# A Helical Minibinder Against an InsJ-like Helix-Turn-Helix Protein

The starting design was an 80-residue minibinder that laid two helices against a bacterial target, the insertion element IS150 protein InsJ-like helix-turn-helix domain-containing protein.

Target sequence: MTRTKKPDNDKPERLKQYGALNPHPDKVTEKMFSDSMLDFFDPCDLIQVKYEMLRAVDKEGRSVKQASEAFGFSRPAFYQARAKFKQGGVSGLIKKRPGPKSAHKLTTDVLTFIEEKTEEGEPLRARKLAPLLKEKFGKDVHPRSIERAIARRKKKKE

Starting binder: SNEEMIEFVRWRIDLYFNAMPEIPRLKARIARRMRRAAGESEAAMEELEELMEKLEEEEAIVEEFHELIEELLEELEEEE

Predicted complex (target, then binder):
Amino acid sequence: MTRTKKPDNDKPERLKQYGALNPHPDKVTEKMFSDSMLDFFDPCDLIQVKYEMLRAVDKEGRSVKQASEAFGFSRPAFYQARAKFKQGGVSGLIKKRPGPKSAHKLTTDVLTFIEEKTEEGEPLRARKLAPLLKEKFGKDVHPRSIERAIARRKKKKE
Amino acid sequence: SNEEMIEFVRWRIDLYFNAMPEIPRLKARIARRMRRAAGESEAAMEELEELMEKLEEEEAIVEEFHELIEELLEELEEEE
Repeated sequence: MTRTKKPDNDKPERLKQYGALNPHPDKVTEKMFSDSMLDFFDPCDLIQVKYEMLRAVDKEGRSVKQASEAFGFSRPAFYQARAKFKQGGVSGLIKKRPGPKSAHKLTTDVLTFIEEKTEEGEPLRARKLAPLLKEKFGKDVHPRSIERAIARRKKKKE
Repeated sequence: SNEEMIEFVRWRIDLYFNAMPEIPRLKARIARRMRRAAGESEAAMEELEELMEKLEEEEAIVEEFHELIEELLEELEEEE
């Protein structure tokens, strides 16, 4: 069935900007995207396509082979998407990630603790702080994430 | 940046709310077709019942996806 509505001219540009534009929408043969009643299922929307592929296996019991083919992906691409989804939910399906995944671990109370342990004029001791964060907050944070978070806060205060 | 991701996620949420008024309109249109088909065509009634079931299934899938998008926005805003 041919679409009669004008496409949203802004949508493909917005999707591309955030790495969410499917380069091969013609490979999406799943009926949900080709024969849907709602003007919501868009094969160009990479995040939605990936999520629905994972849902088809996890909740509908489709084989990995069947789902990956229907949604236009290889089996390795399916497993990569599933791993990313398990790690970060929907954010893991987005190519561009403005914040690092571990940024959600560095809450305000954690950052305040880091600043209390780092006096003015002292070097940041990220490698020593990482095990303290694990011990005090139960959070497994890489030292580089600590360095980036503190650098961000110092630039904001200047 | 985290702010760019928040803007993108809010835009996704706006897409959802802009699309949702279509659902009651489609349900009403299918219901009107069912009333016209009643007593005239068993095949037409069966087809319309299948369309209503399909629409309800699509609605549930869209709502599930939207809930995950809203959860992502909440997580992003807590990190700010």

The binder's first helix set F8 and W11 against the target's K11–Y18 stretch and reached target D45 with R12. Its second helix ran from the target's D35–F41 loop past Y51 to V90 and S91.

All structures and binding effects here were computed, and none was measured in an experiment. Each round edited the reference, meaning the best binder so far, and was compared with it.

## Round 1

The edits were A to H at position 19, which grazed target F40, and E to M at position 64, which hydrogen-bonded to target Y51 and formed salt bridges with R55 and K59. Together they were predicted to diminish binding sharply. No reliable complex emerged, so neither crowding at 19 nor lost charge at 64 could be singled out.

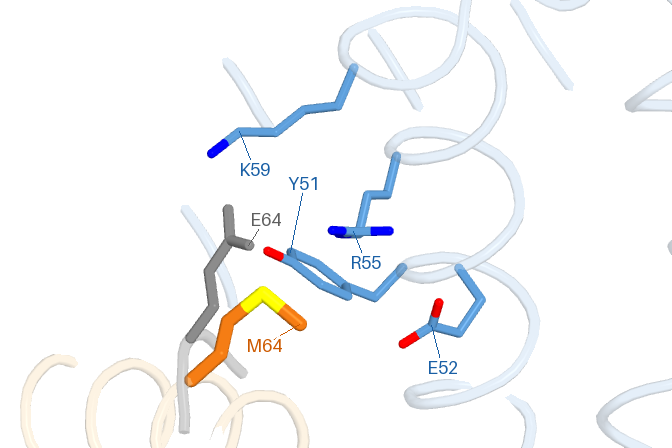
E to M at position 64 near target Y51, R55 and K59, with the old side chain gray, the new one orange and target residues blue. The close-ups each come from a single predicted structure, whose polar contacts are dashed; the text goes by what most predictions agree on, which may be fewer bonds.

## Round 2

Position 58 went from E to L. The glutamate had lain along target S36, M37, L38 and F41, hydrogen-bonding to the backbone of M37 and L38. Predicted binding hardly moved, and the reference stayed. Leucine touched only target M37 and F41, and binder K54 lost its bonds to target D35. Burying a nonpolar side chain may have offset the lost polar contacts.

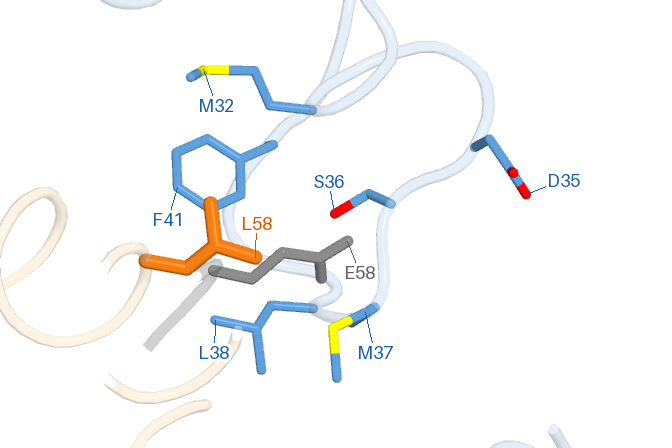
E to L at position 58, beside target S36, M37, L38 and F41.

## Round 3

The single edit was E to Q at position 22, where glutamate hydrogen-bonded to the backbone of target D39. This gave a better predicted binder, which became the reference. Glutamine kept that bond and settled against target L38, D39 and F40, probably because a neutral amide could approach the acidic D39 without repulsion.

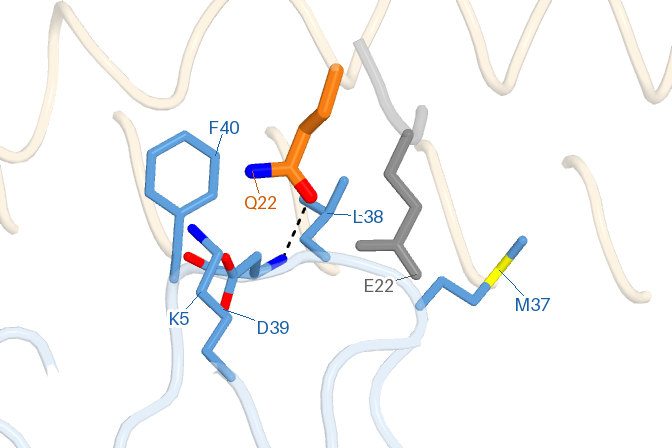
E to Q at position 22, beside target L38, D39 and F40.

## Round 4

This round combined L to A at position 55, which rested on target M37 and L38, with E to A at position 77, which had no lasting target contact. The pair was predicted to diminish binding. A55 reached only M37. Although binder L26 gained contact with both target residues, thinner cover over this hydrophobic patch was the likeliest cause.

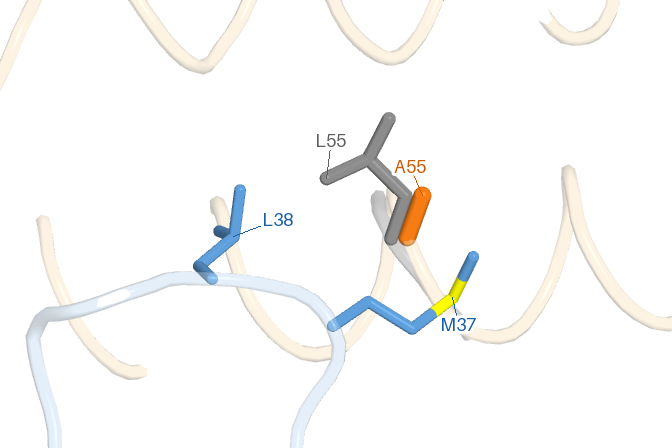
L to A at position 55, next to target M37 and L38.

## Round 5

The edits were R to W at position 12, L to I at 26, K to R at 54 and E to G at 64. R12 had paired with target D45, L26 had brushed M37 and L38, K54 had held D35 and M37, and E64 had engaged Y51, R55 and K59.

The result was a poorer predicted binder in a shifted pose. W12 hydrogen-bonded to target D45 and met F40, I47 and Q48, but R54 lacked the salt bridge and G64 left the interface. Those losses, or glycine's weak helix propensity, may have outweighed the ring's new contacts.

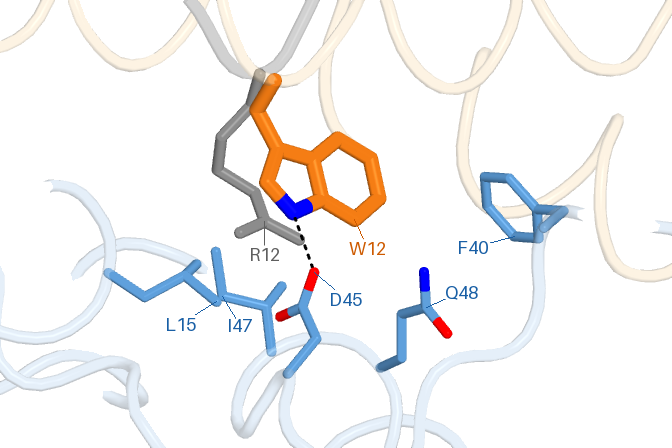
R to W at position 12, among target F40, D45, I47 and Q48.

## Round 6

Here W to A at position 11 and K to Q at 54 accompanied N to L at 2 and E to L at 77. W11 had covered target K11, R14 and L15, K54 had held D35 and M37, and the other two lay off the interface. The variant was a far poorer predicted binder, with no dependable placement on the target. Removing the large indole ring was a plausible cause, though it was not isolated.

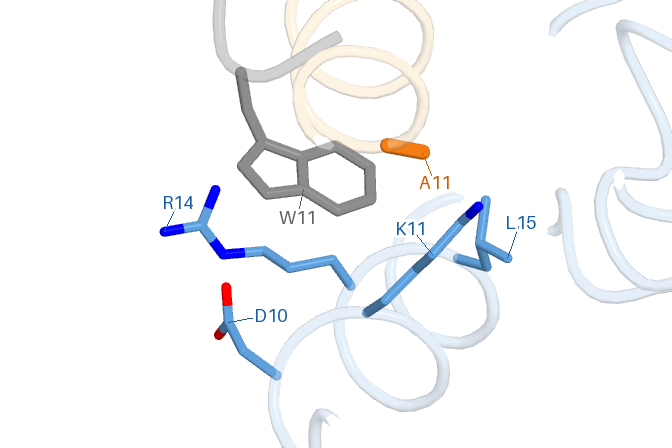
W to A at position 11, with the variant laid onto the earlier pose near target K11, R14 and L15.

## Round 7

R to Y at position 12 replaced the salt-bridge partner of target D45, while V to A at position 62 shortened a side chain touching target F40 and F41. These edits were predicted to boost binding, and both were carried forward.

The pose shifted, with Y12 hydrogen-bonding to target D45 and leaning on I47, and A62 retaining only F40. Tyrosine plausibly suited this mixed polar and nonpolar site, but the smaller residue at 62 may also have helped the helices settle.

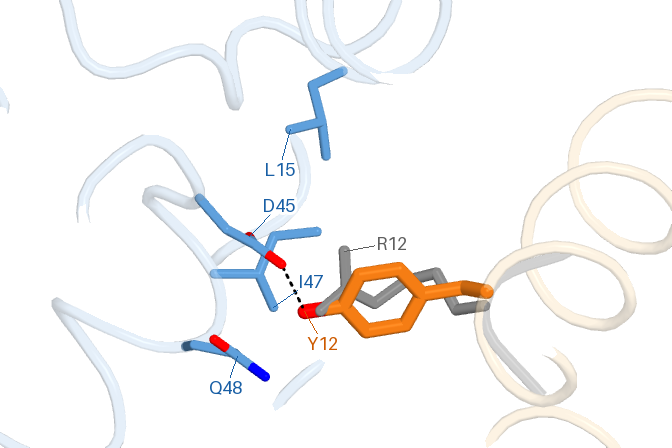
R to Y at position 12, near target D45 and I47.

## Round 8

Position 15, which lay against target K11, changed from L to E. The model predicted diminished binding. Glutamate formed a salt bridge with K11, but binder A19 lost target F40 and binder Q22 lost its bond to target D39. An exposed ion pair apparently did not repay the loosening further along the helix.

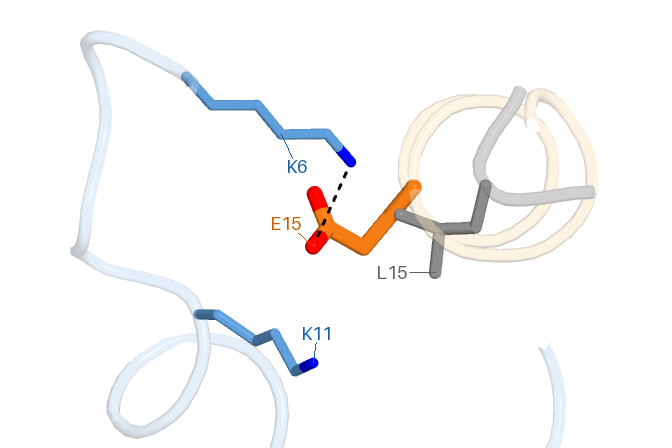
E replacing L at position 15, near target K6 and K11.

## Round 9

The edit was I to V at position 23, a contact for target L38. Predicted binding was essentially unchanged, and isoleucine stayed. Valine still reached L38, suggesting that the extra carbon contributed little.

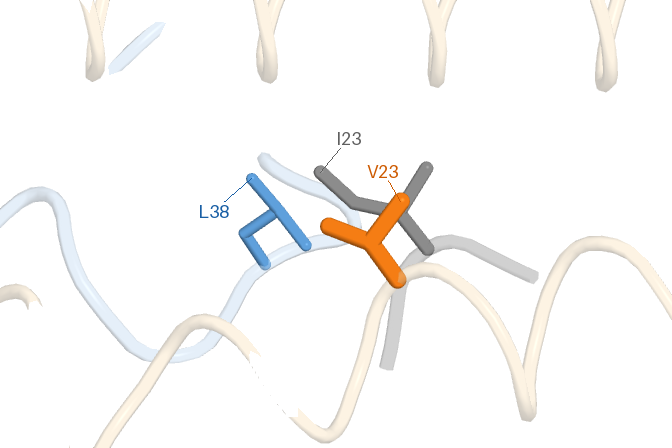
I to V at position 23, facing target L38.

## Round 10

This variant carried F to R at position 8, I to S at 23, L to F at 55 and L to F at 68. F8 had sat among target R14, Y18, I47 and I94, while I23 touched L38, L55 touched M37 and L38, and L68 touched Y51.

Predicted binding fell steeply, and the model could not place the binder with confidence. Arginine in a largely hydrophobic site beside target R14 was one suspect among the edits.

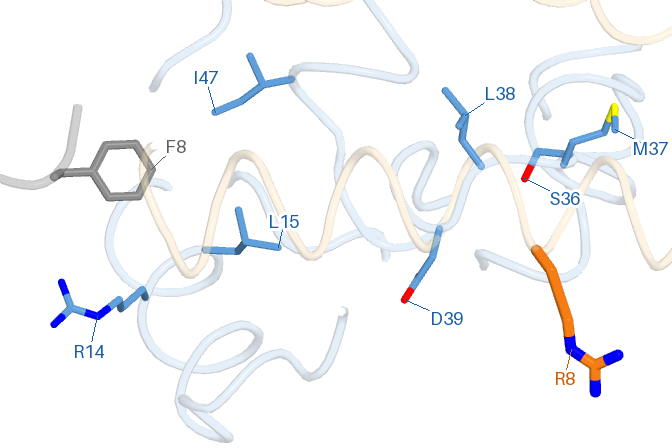
F to R at position 8, with the variant laid onto the earlier pose and target R14, L15 and I47 among the residues drawn.

## Round 11

The second helix received K to Y at position 54, E to N at 58, A to T at 62 and F to M at 65. The first three had lined the target's D35–F41 loop, and F65 had nestled among target F40, I47, Q48 and Y51. The set was predicted to diminish binding severely. No trustworthy pose remained to explain why, though disturbing the loop contacts and an aromatic contact together may have been too much.

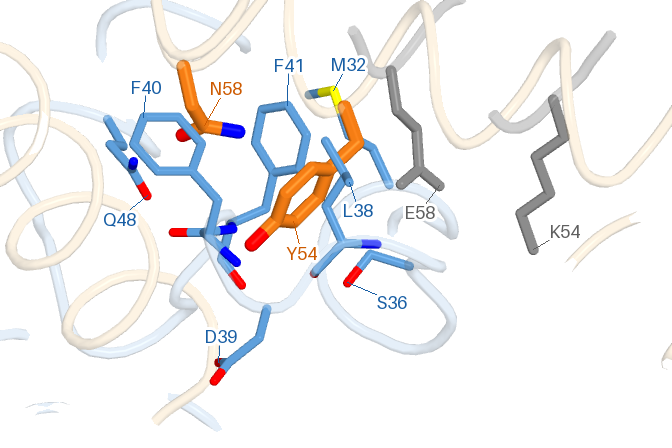
E to N at position 58 and K to Y at 54, with the variant laid onto the earlier pose near target S36, L38, F40 and F41.

## Round 12

The edits were Y to W at position 12, E to R at 58, F to H at 65 and I to P at 69. Y12 had contacted target D45 and I47, E58 the loop around M37, F65 the site between F40 and Y51, and I69 target V90.

A much poorer predicted binder resulted, docked in a different way. W12 kept the bond to target D45, and R58 paired with target E52 and E60 but approached the like-charged R55. H65 and P69 made no lasting contact, and proline probably disrupted the helix.

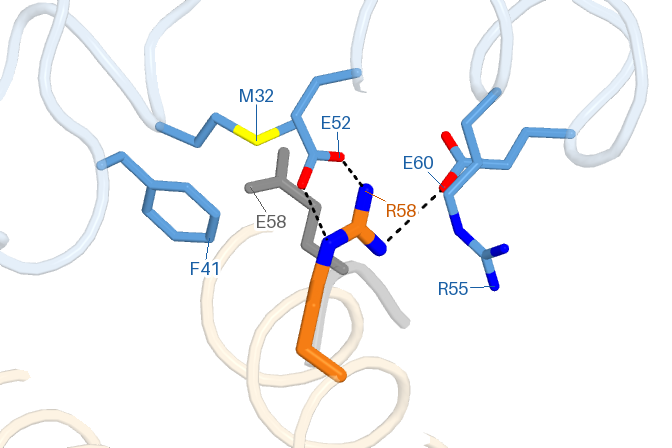
E to R at position 58, with the old binder laid onto the new pose near target F41, E52, R55 and E60.

## Round 13

R to E at position 29 and A to R at 60, both off the interface, came with K to Q at 54 and L to D at 68. K54 had engaged target D35 and M37, and L68 had rested on target Y51. The combination was predicted to boost binding and became the reference.

D68 hydrogen-bonded to target Y51, touched V90 and formed a salt bridge with R152. Q54 kept the backbone bond to target D35 without the salt bridge, while binder E64 lost its pairing with target R55. Aspartate's polar partners offered the likeliest explanation, although no edit was tested alone.

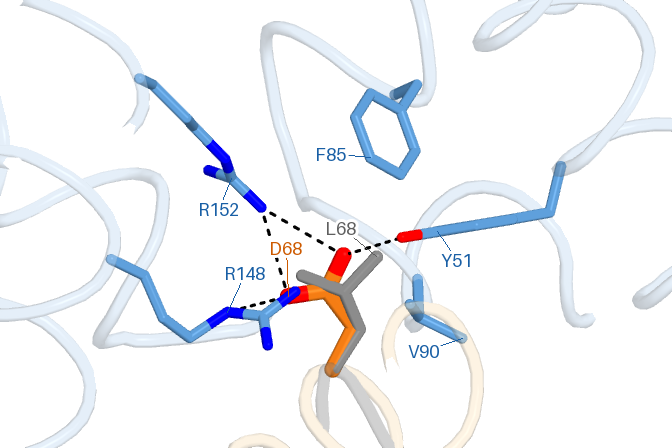
L to D at position 68, with the old binder laid onto the new pose near target Y51, V90 and R152.

## Round 14

L to T at position 55 altered the contact with target M37 and L38, and E to N at position 64 altered a residue bonded to target Y51 and K59. This binder was predicted to be poorer than the reference. T55 left the interface, N64 only skimmed Y51, and binder E58 lost its bond to the target M37 backbone. New hydrogen bonds from binder Y16 apparently could not replace the lost hydrophobic cover and charge pairing.

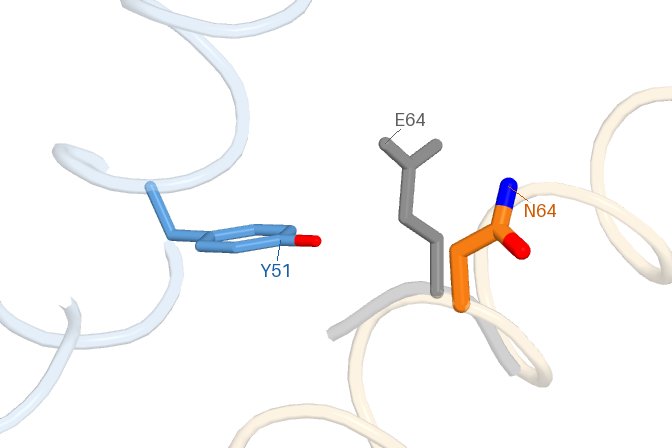
E to N at position 64, with the old binder laid onto the new pose beside target Y51.

## Round 15

The edits were W to A at position 11, then touching target D8, K11 and R14, and L to V at position 26, at the fringe of target M37 and L38. They were predicted to diminish binding greatly. A11 reached only R14, while V26 remained marginal. As in round 6, suspicion fell on the missing tryptophan, whose broad face could shelter the long stems of lysine and arginine.

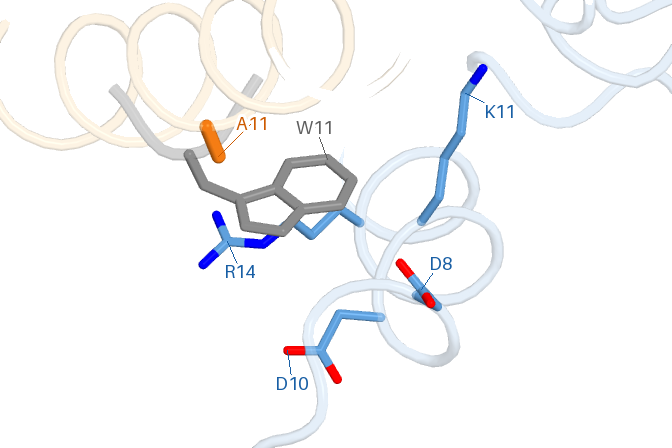
W to A at position 11, near target D8, K11 and R14.

## Round 16

Position 19, in contact with target F40, went from A to M. The variant was neither a better nor a poorer predicted binder, so alanine stayed. Methionine added target L38, while binder D68 lost target V90. There seemed to be room for a flexible side chain, but little reward.

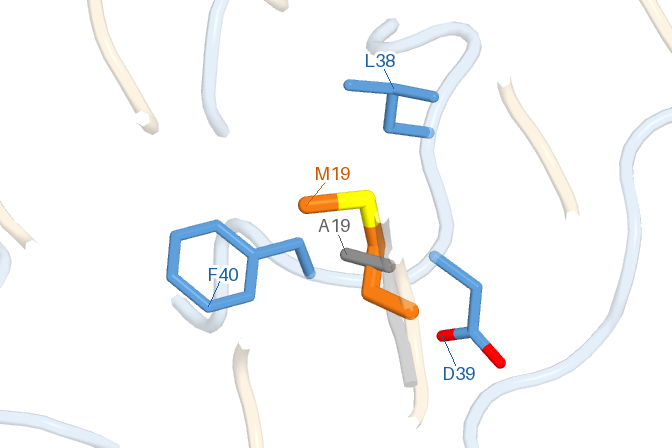
A to M at position 19, beside target L38, D39 and F40.

## Round 17

This round made Y to F at position 12, I to V at 61, E to N at 67 and D to A at 68. Y12 had bonded to target D45, I61 had touched M32, F41 and R55, E67 had no steady partner, and D68 had bonded to Y51 and R152.

The variant was a far poorer predicted binder. F12 lost the hydrogen bond, V61 lost target R55, and A68 merely touched target Y51. Stripping polar contacts from both helices probably mattered, though the blame could not be divided.

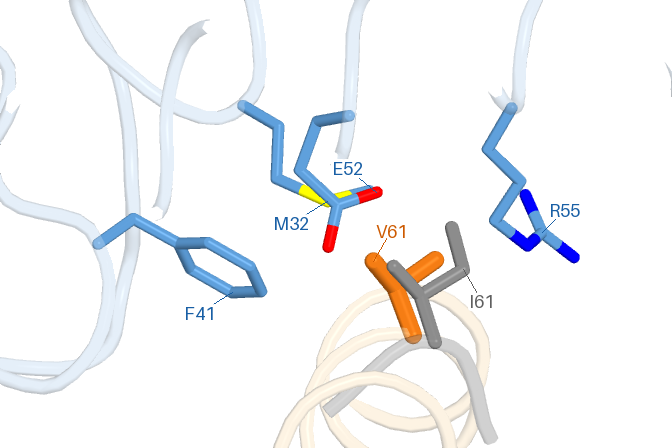
I to V at position 61, among target M32, F41 and R55.

## The final design and what the target wants

The best design came from round 13 and was a far better predicted binder than the start, with a confidently modelled interface. It carried E to Q at position 22, R to Y at 12, V to A at 62, R to E at 29, K to Q at 54, A to R at 60 and L to D at 68.

Final binder: SNEEMIEFVRWYIDLYFNAMPQIPRLKAEIARRMRRAAGESEAAMEELEELMEQLEEEERIAEEFHEDIEELLEELEEEE

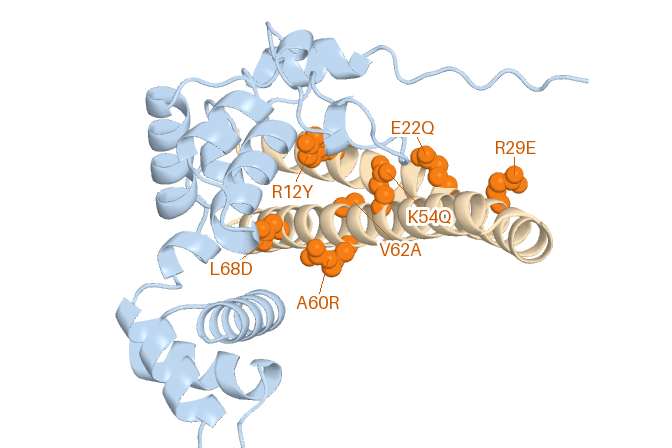
The whole final complex, with the target pale blue, the binder pale orange and side chains that differ from the start as orange spheres.

The predictions favored a hydrophobic contact surface edged with well-matched polar groups. Binder F8, W11 and F65 supplied aromatic faces, L55 covered target M37 and L38, and I61 met target M32 and F41. Favored polar contacts were neutral Q22 beside target D39, Y12 at target D45, E64 near target K59, and D68 between target Y51 and R152. Of these, only Q22 was tested alone.

Valine at 23, methionine at 19 and leucine at 58 made little predicted difference. The predictions argued against glutamate at 15 and, from combined edits only, against shrinking W11 or L55, removing the acid at 64, putting charge at 8 or placing proline in the second helix.